# Recognition of a YdhG-like domain by a minibinder

A surface that mixes aromatic rings, charged side chains and exposed loop backbone poses a chemical problem: a partner must cover its nonpolar parts while compensating any polar group it strips of water. Here the surface belonged to a YdhG-like domain-containing protein from Alteromonadales, and the partner was a 94-residue minibinder. All structures and binding effects were predicted by computation, and none was measured.

Target: MDNLTRFINAIEHKVKQSDSQALVKLLTQASGYKPYLDGSIIGFGRYHYQYASGRSGQASVIAFSPRKQNIAIYIMPGFSQYQSQLSRLGKYKLGKSCLYINKLADVDLAVLADIAALSVKEMQNKYRCSAS

Starting binder: GPSSSAAELAELFQMDGMPPIAQEFMKFFPEEDDAGEELTEEDYRELSEEEWRELERQASGTPYSEEELAVIRDFARAEGLVAEYARFLRALAQ

Predicted structure:
């Protein structure tokens, strides 16, 4: 049993476990990348970055984390390009680049998948990306 | 990959969304109760500016510089994750 399956199976709240399974499927399809566990984050794809300081590495192209109070979906480019889609998404809160939902039933999954796919395309146009 | 290296050099502090180094901060927090760890009263305690500077200084250099921590701090403030940032710094300082 891989680490991702163990992680999801360990989620005690049945709705959050089911929503996490559904979100893995939705983001796999929207991104074209296989999921992986990285700490408490379920990530999809990797992009390369290099800072002027000399630090370099890889980070997820899109990701999510089932949190105690919500589900956080990480839209790496932020939301400036997706305001039309957000107006049709449903019930959510925004941070700078985190989309917070209480449960998947609160949002239109087709709209969510659209935002996810567009954000992945934006990252692929800007950065060197690879599968996990 | 398909990305140009020029785009990589421009990304450091120009990304509107989540800087890649902020993902290291986001990985720090456990999901749902199975990691067993919740923010404590100490994490929520409002810190003075001097207390923040001292905590960041103690956390600096392992593995993040003060400049990198400042990127994470600015993201955490914008995201509303200030208590989480304090806990992150305390973990780094140990």
């Amino acid at each position: 049993m891989d680490n991702l399956t163990r992680f999801i199976n360990a989620i005690e709240h049945k709705v959050k476990q089911s929503d996490s399974q559904a979100l893995v499927k939705l983001l796999t399809q929207a991104s074209g990348y296989k999921p992986y566990l990285d700490g408490s984050i379920i990530g999809f794809g990797r992009y390369h970055y290099q800072y002027a300081s000399g630090r370099s590495g890889q980070a997820s192209v899109i990701a999510f984390s089932p949190r105690k109070q919500n589900i956080a979906i990480y839209i790496m480019p932020g939301f400036s390009q997706y305001q039309s889609q957000l107006s049709r998404l449903g019930k959510y809160k925004l941070g700078k680049s985190c989309l917070y939902i209480n449960k998947l039933a609160d949002v239109d999954l087709a709209v969510l998948a659209d935002i996810a796919a567009l954000s992945v395309k934006e990252m692929q146009n800007k950065y060197r990306c690879s599968a996990s | 990959g398909p990305s140009s290296s020029a785009a990589e050099l421009a990304e450091l502090f120009q990304m509107d969304g989540m800087p890649p180094i902020a993902q290291e901060f986001m990985k720090f927090f456990p999901e749902e109760d199975d990691a067993g760890e919740e923010l404590t009263e100490e994490d929520y305690r409002e810190l003075s500016e001097e207390e923040w500077r001292e905590l960041e200084r103690q956390a600096s250099g392992t593995p993040y510089s003060e400049e990198e921590l400042a990127v994470i701090r600015d993201f955490a403030r914008a995201e509303g994750l200030v208590a989480e940032y304090a806990r992150f710094l305390r973990a780094l300082a140990q």

Each mutant was made from, and compared with, the best design so far, called the reference. The starting binder was the first reference.

## D16→F

Binder D16, in a loop, only grazed target P77, S80 and K96. I'd call D16→F a loser for predicted binding, and it was not kept. The ring reached target M123 and Y127, and binder G17 gained a backbone hydrogen bond to target S97. However, binder F75 left target K96, and binder E79 lost its hydrogen bond to target C98. Those losses may have outweighed the gains.

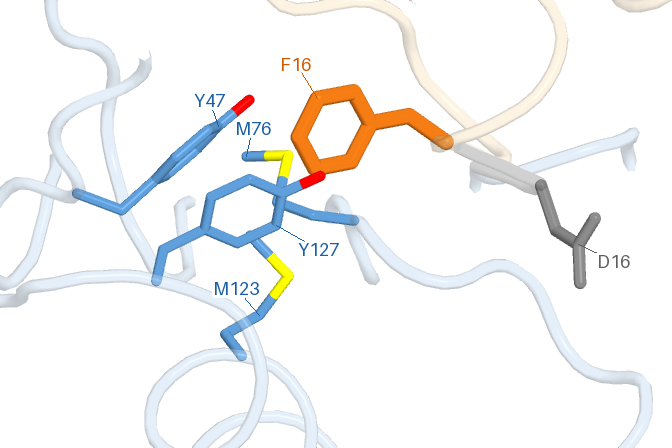
D16→F, with the old side chain gray and overlaid on the new pose, the new one orange, and target Y47, M76, M123 and Y127 blue. Throughout, dashed lines are the polar contacts of just the one model drawn; the text follows the consensus of the predictions, so the two can differ.

## M26→E

Binder M26, in helix 2, rested against target Y74. Predicted binding after M26→E was greatly reduced, and the reference stood. No reliable complex emerged, but a carboxylate was probably a poor substitute for a flexible, nonpolar chain against an aromatic ring.

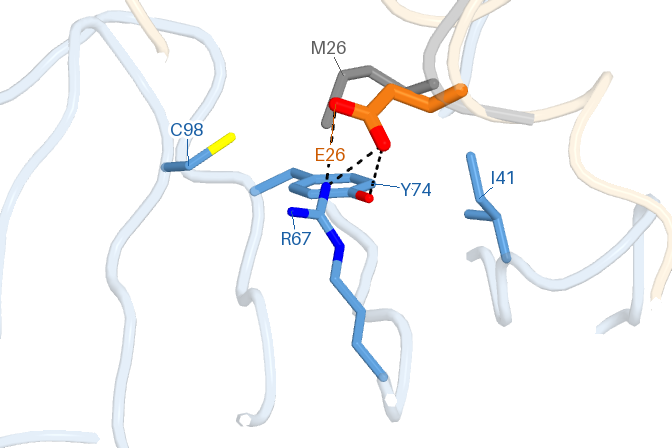
M26→E beside target I41, R67, Y74 and C98.

## D34→E + E38→D

Binder D34, in helix 2, had no consistent partner, while loop residue E38 packed against target K68 and formed a salt bridge with it. When introduced together, D34→E + E38→D had little effect on predicted binding and were not kept. The shorter D38 retained the salt bridge, which may explain the tolerance, although binder F29 and F75 each lost a contact.

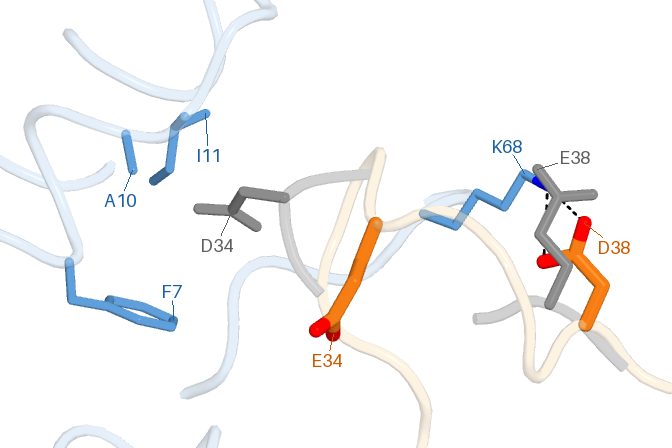
D34→E + E38→D with target F7, A10, I11 and K68.

## E79→L

Binder E79, in helix 4, hydrogen-bonded to target Y100 and to the backbone of target K96, S97 and C98. Once E79→L was introduced, the modelled interaction weakened sharply, and the change was rejected. The mutant could not be placed with confidence. A leucine side chain accepts no hydrogen bonds, so it presumably left those target groups unsatisfied.

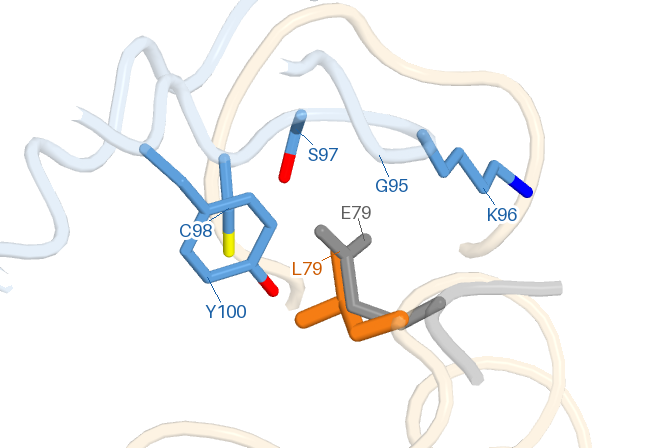
E79→L overlaid on the earlier pose, with target G95, K96, S97, C98 and Y100.

## P20→L

Binder P20, in helix 2, nestled against target Y47, Y49 and Y51. Following P20→L, the binder was predicted to bind far more weakly, so proline stayed. The bound arrangement became uncertain. The tyrosines may suit a compact ring better than a projecting branch, or proline may have set the local backbone shape.

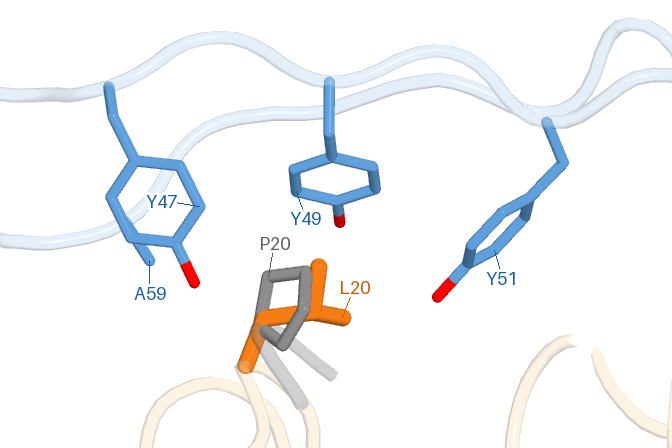
P20→L among target Y47, Y49, Y51 and A59.

## E31→L

Binder E31, in helix 2, touched target P66. I'd call E31→L neutral for predicted binding, and the reference was unchanged. Leucine kept that contact, reached target F7 and I11, and formed a backbone hydrogen bond with target K68. The contacts did not explain why this brought no advantage.

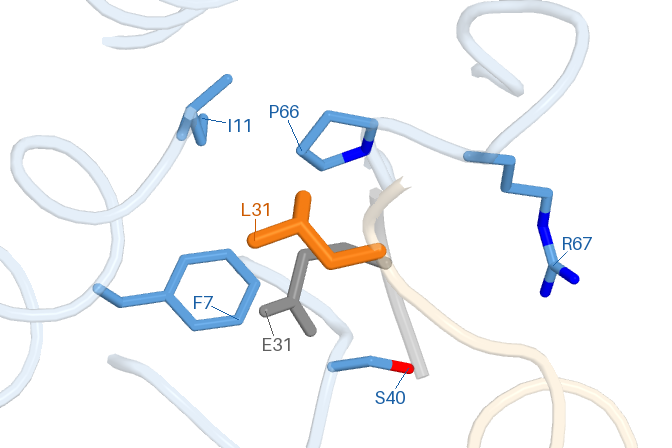
E31→L with target F7, I11, S40, P66 and R67.

## M26→E + E79→N

Binder M26 lay on target Y74, and binder E79 held target Y100 and the backbone around K96. Computed binding after M26→E + E79→N fell steeply, and both were discarded. No dependable geometry was found. Asparagine is shorter than glutamate and uncharged, but M26→E had been very damaging alone, so the cost of E79→N remained unknown.

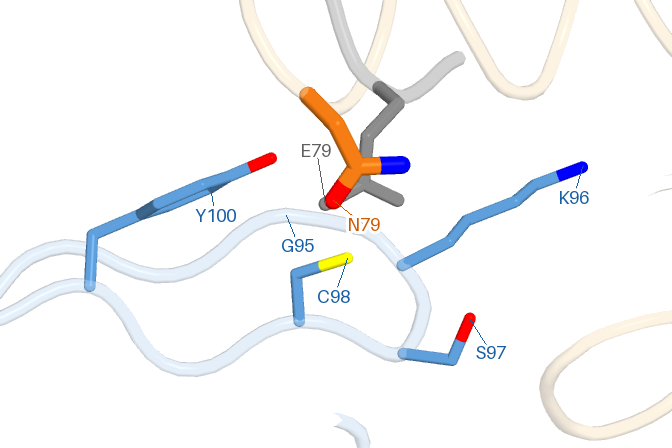
E79→N facing target G95, K96, S97, C98 and Y100.

## P30→A

Binder P30, in helix 2, only brushed target S40. When introduced, P30→A greatly improved predicted binding, and this mutant became the reference.

Alanine settled against target S40 and I41, and the binder shifted. Its E31 met target G39, while its D33 packed against target R67 and hydrogen-bonded to the K68 backbone. The binder's E38 salt bridge and F29 backbone hydrogen bond disappeared. Proline lacks the amide hydrogen used in helical bonding, so alanine plausibly relaxed the helix and allowed a closer fit.

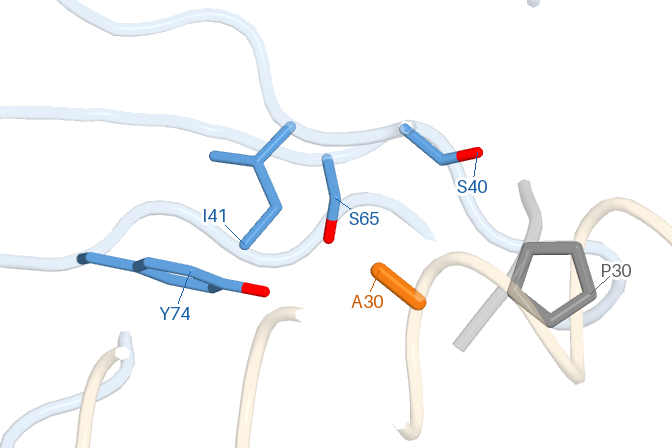
P30→A beside target S40, I41, S65 and Y74.

## D33→L + A78→R

Binder D33, in helix 2, now engaged target R67 and K68, while binder A78, in helix 4, touched target K96. Once D33→L + A78→R was introduced, the predicted interaction weakened greatly, and neither change was kept. Leucine found no lasting contact, although binder D34 took up a salt bridge with target R67. The new arginine put positive charge beside target K96. Lost hydrogen bonding, repulsion or both could have been responsible.

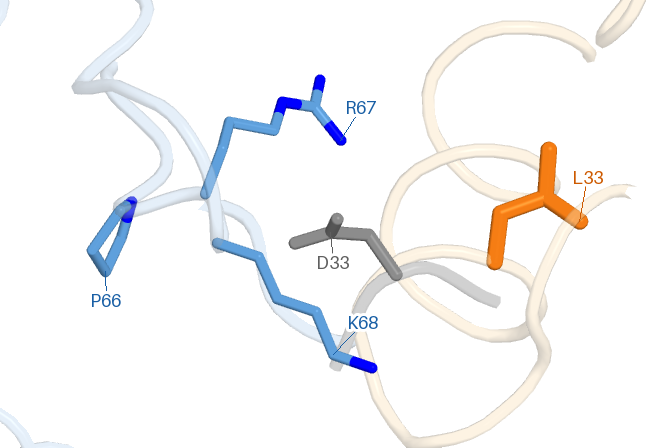
D33→L near target P66, R67 and K68.

## Q23→Y + F75→M

Binder Q23, in helix 2, contacted target A59, S60 and M76, while binder F75, in helix 4, lay against target S97. Following Q23→Y + F75→M, the binder was expected to bind about as strongly as before, and the reference stood. Tyrosine additionally reached target I41 and Y74, and methionine met target K96, but binder M18 lost contact with Y74. Gains and losses may have cancelled.

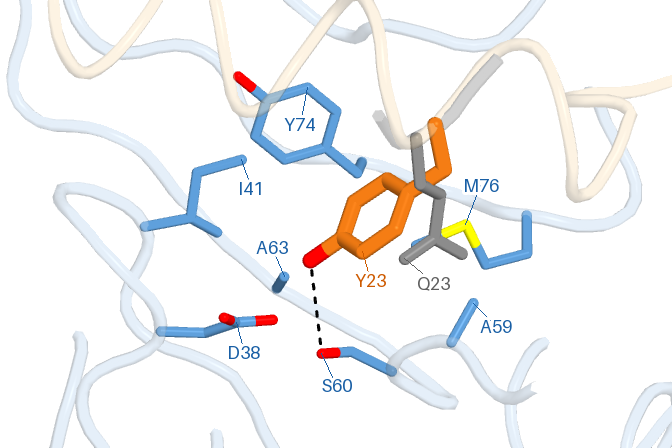
Q23→Y with target D38, I41, A59, S60, A63, Y74 and M76.

## F29→V + F75→Y

Binder F29, in helix 2, leaned on target R67, and binder F75 on target S97. I'd call F29→V + F75→Y a winner for predicted binding, and both changes entered the reference.

Valine scarcely reached R67, whereas tyrosine packed against target K96 and hydrogen-bonded to S97. Binder E79 also gained a hydrogen bond to that serine, while binder M18 lost its contacts there and Q23 switched hydrogen-bond partners. The added hydroxyl offered a plausible explanation, but neither change was tested alone.

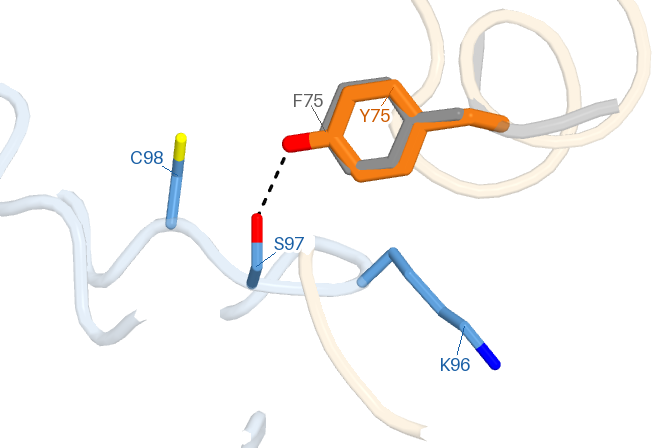
F75→Y beside target K96, S97 and C98.

## L12→F

Binder L12, in helix 1, packed against target Y51. Predicted binding after L12→F was essentially unchanged, so leucine remained. Phenylalanine met the same tyrosine, and binder M15 gained a backbone hydrogen bond to target K96. The ring apparently offered little beyond the nonpolar contact already present.

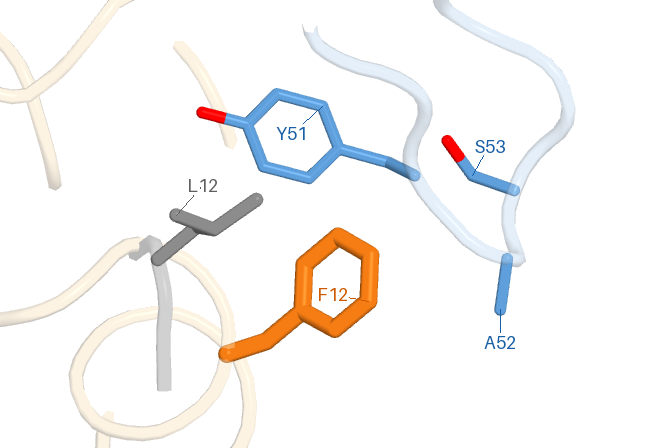
L12→F with target Y51, A52 and S53, the old binder overlaid on the new pose.

## S4→L

Binder S4, in the N-terminal loop, made no persistent target contact. When introduced, S4→L improved computed binding and was carried forward. Leucine lay against target Y51 and R55. Nearby, binder P2 reached target G54, and binder E8 met target Y51 and the A52 backbone, although binder Q23 lost its recently formed hydrogen bonds. A nonpolar anchor probably helped settle the binder's N-terminal segment on the target.

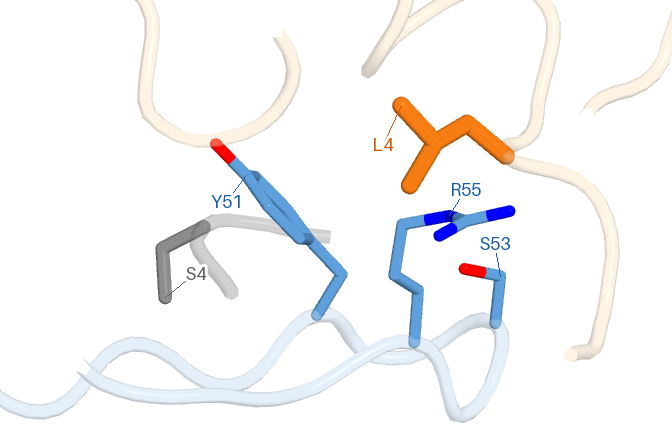
S4→L with target Y51, S53 and R55, the old binder overlaid on the new pose.

## E31→A

Binder E31, in helix 2, now rested on target G39. Once E31→A was introduced, the modelled interaction persisted almost unaltered, and the change was not adopted. Alanine merely skimmed target S40. Together with the earlier leucine mutant, this suggested that the side chain here mattered little.

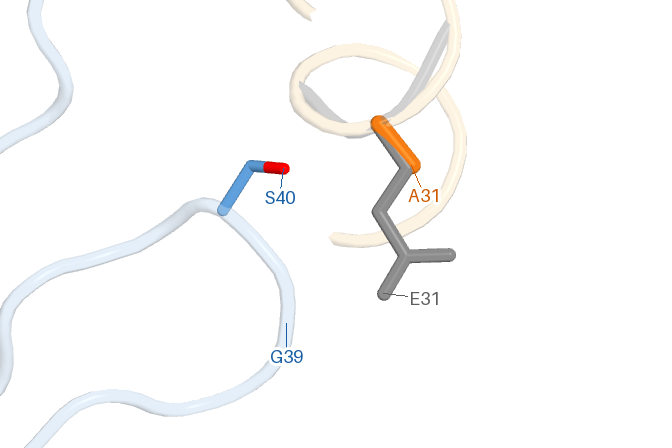
E31→A beside target G39 and S40.

## A30→D + E79→H

Binder A30 fitted against target S40 and I41, while binder E79 hydrogen-bonded to target K96, S97, C98 and Y100. Following A30→D + E79→H, the binder was predicted to bind far more weakly, and the reference held. No trustworthy complex resulted. Aspartate may have forced charge into a close contact, and histidine probably could not reproduce the carboxylate's hydrogen bonds, but their effects could not be separated.

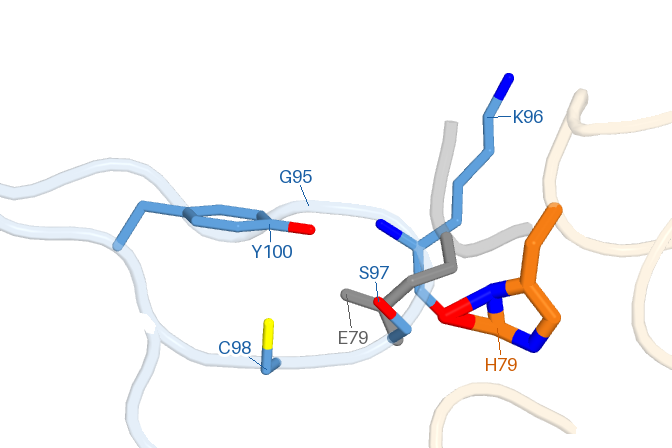
E79→H facing target G95, K96, S97, C98 and Y100.

## D34→F

Binder D34, in helix 2, now touched and hydrogen-bonded to target S40. I'd call D34→F neutral for predicted binding, and it was left out. The ring packed against target F7 and S40, and binder E38 regained its salt bridge with target K68. These gains may only have repaid the lost hydrogen bond.

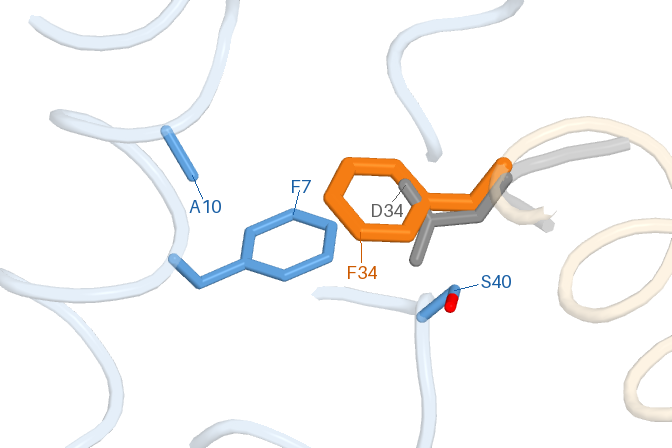
D34→F near target F7, A10 and S40.

## The resulting interface

The best design carried S4→L + F29→V + P30→A + F75→Y. It was predicted to bind far better than the start, with a confidently modelled interface.

Final binder: GPSLSAAELAELFQMDGMPPIAQEFMKFVAEEDDAGEELTEEDYRELSEEEWRELERQASGTPYSEEELAVIRDYARAEGLVAEYARFLRALAQ

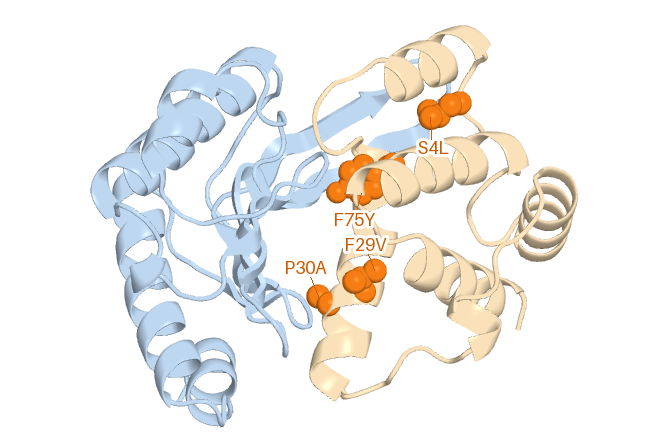
The whole final complex, with the target pale blue, the binder pale orange and side chains differing from the start as orange spheres.

The predictions favored a binder with compact proline at 20 against target Y47 and Y49, nonpolar methionine at 26 against target Y74, and glutamate at 79 accepting hydrogen bonds from target Y100 and the K96–C98 backbone. They also favored small, helix-compatible alanine at 30 beside target S40 and I41, and leucine at 4 against target Y51 and R55. Tyrosine at 75, hydrogen-bonded to target S97, was favored together with valine at 29.

Binder positions 12, 31 and 34 tolerated the changes tried, and added contacts did not reliably improve predicted binding. The predictions argued against phenylalanine at 16, leucine at 20 or 79, and negative charge at 26. On the less direct evidence of paired changes, they also counselled keeping aspartate at 33, and avoiding charge at 30 or a positive side chain beside target K96.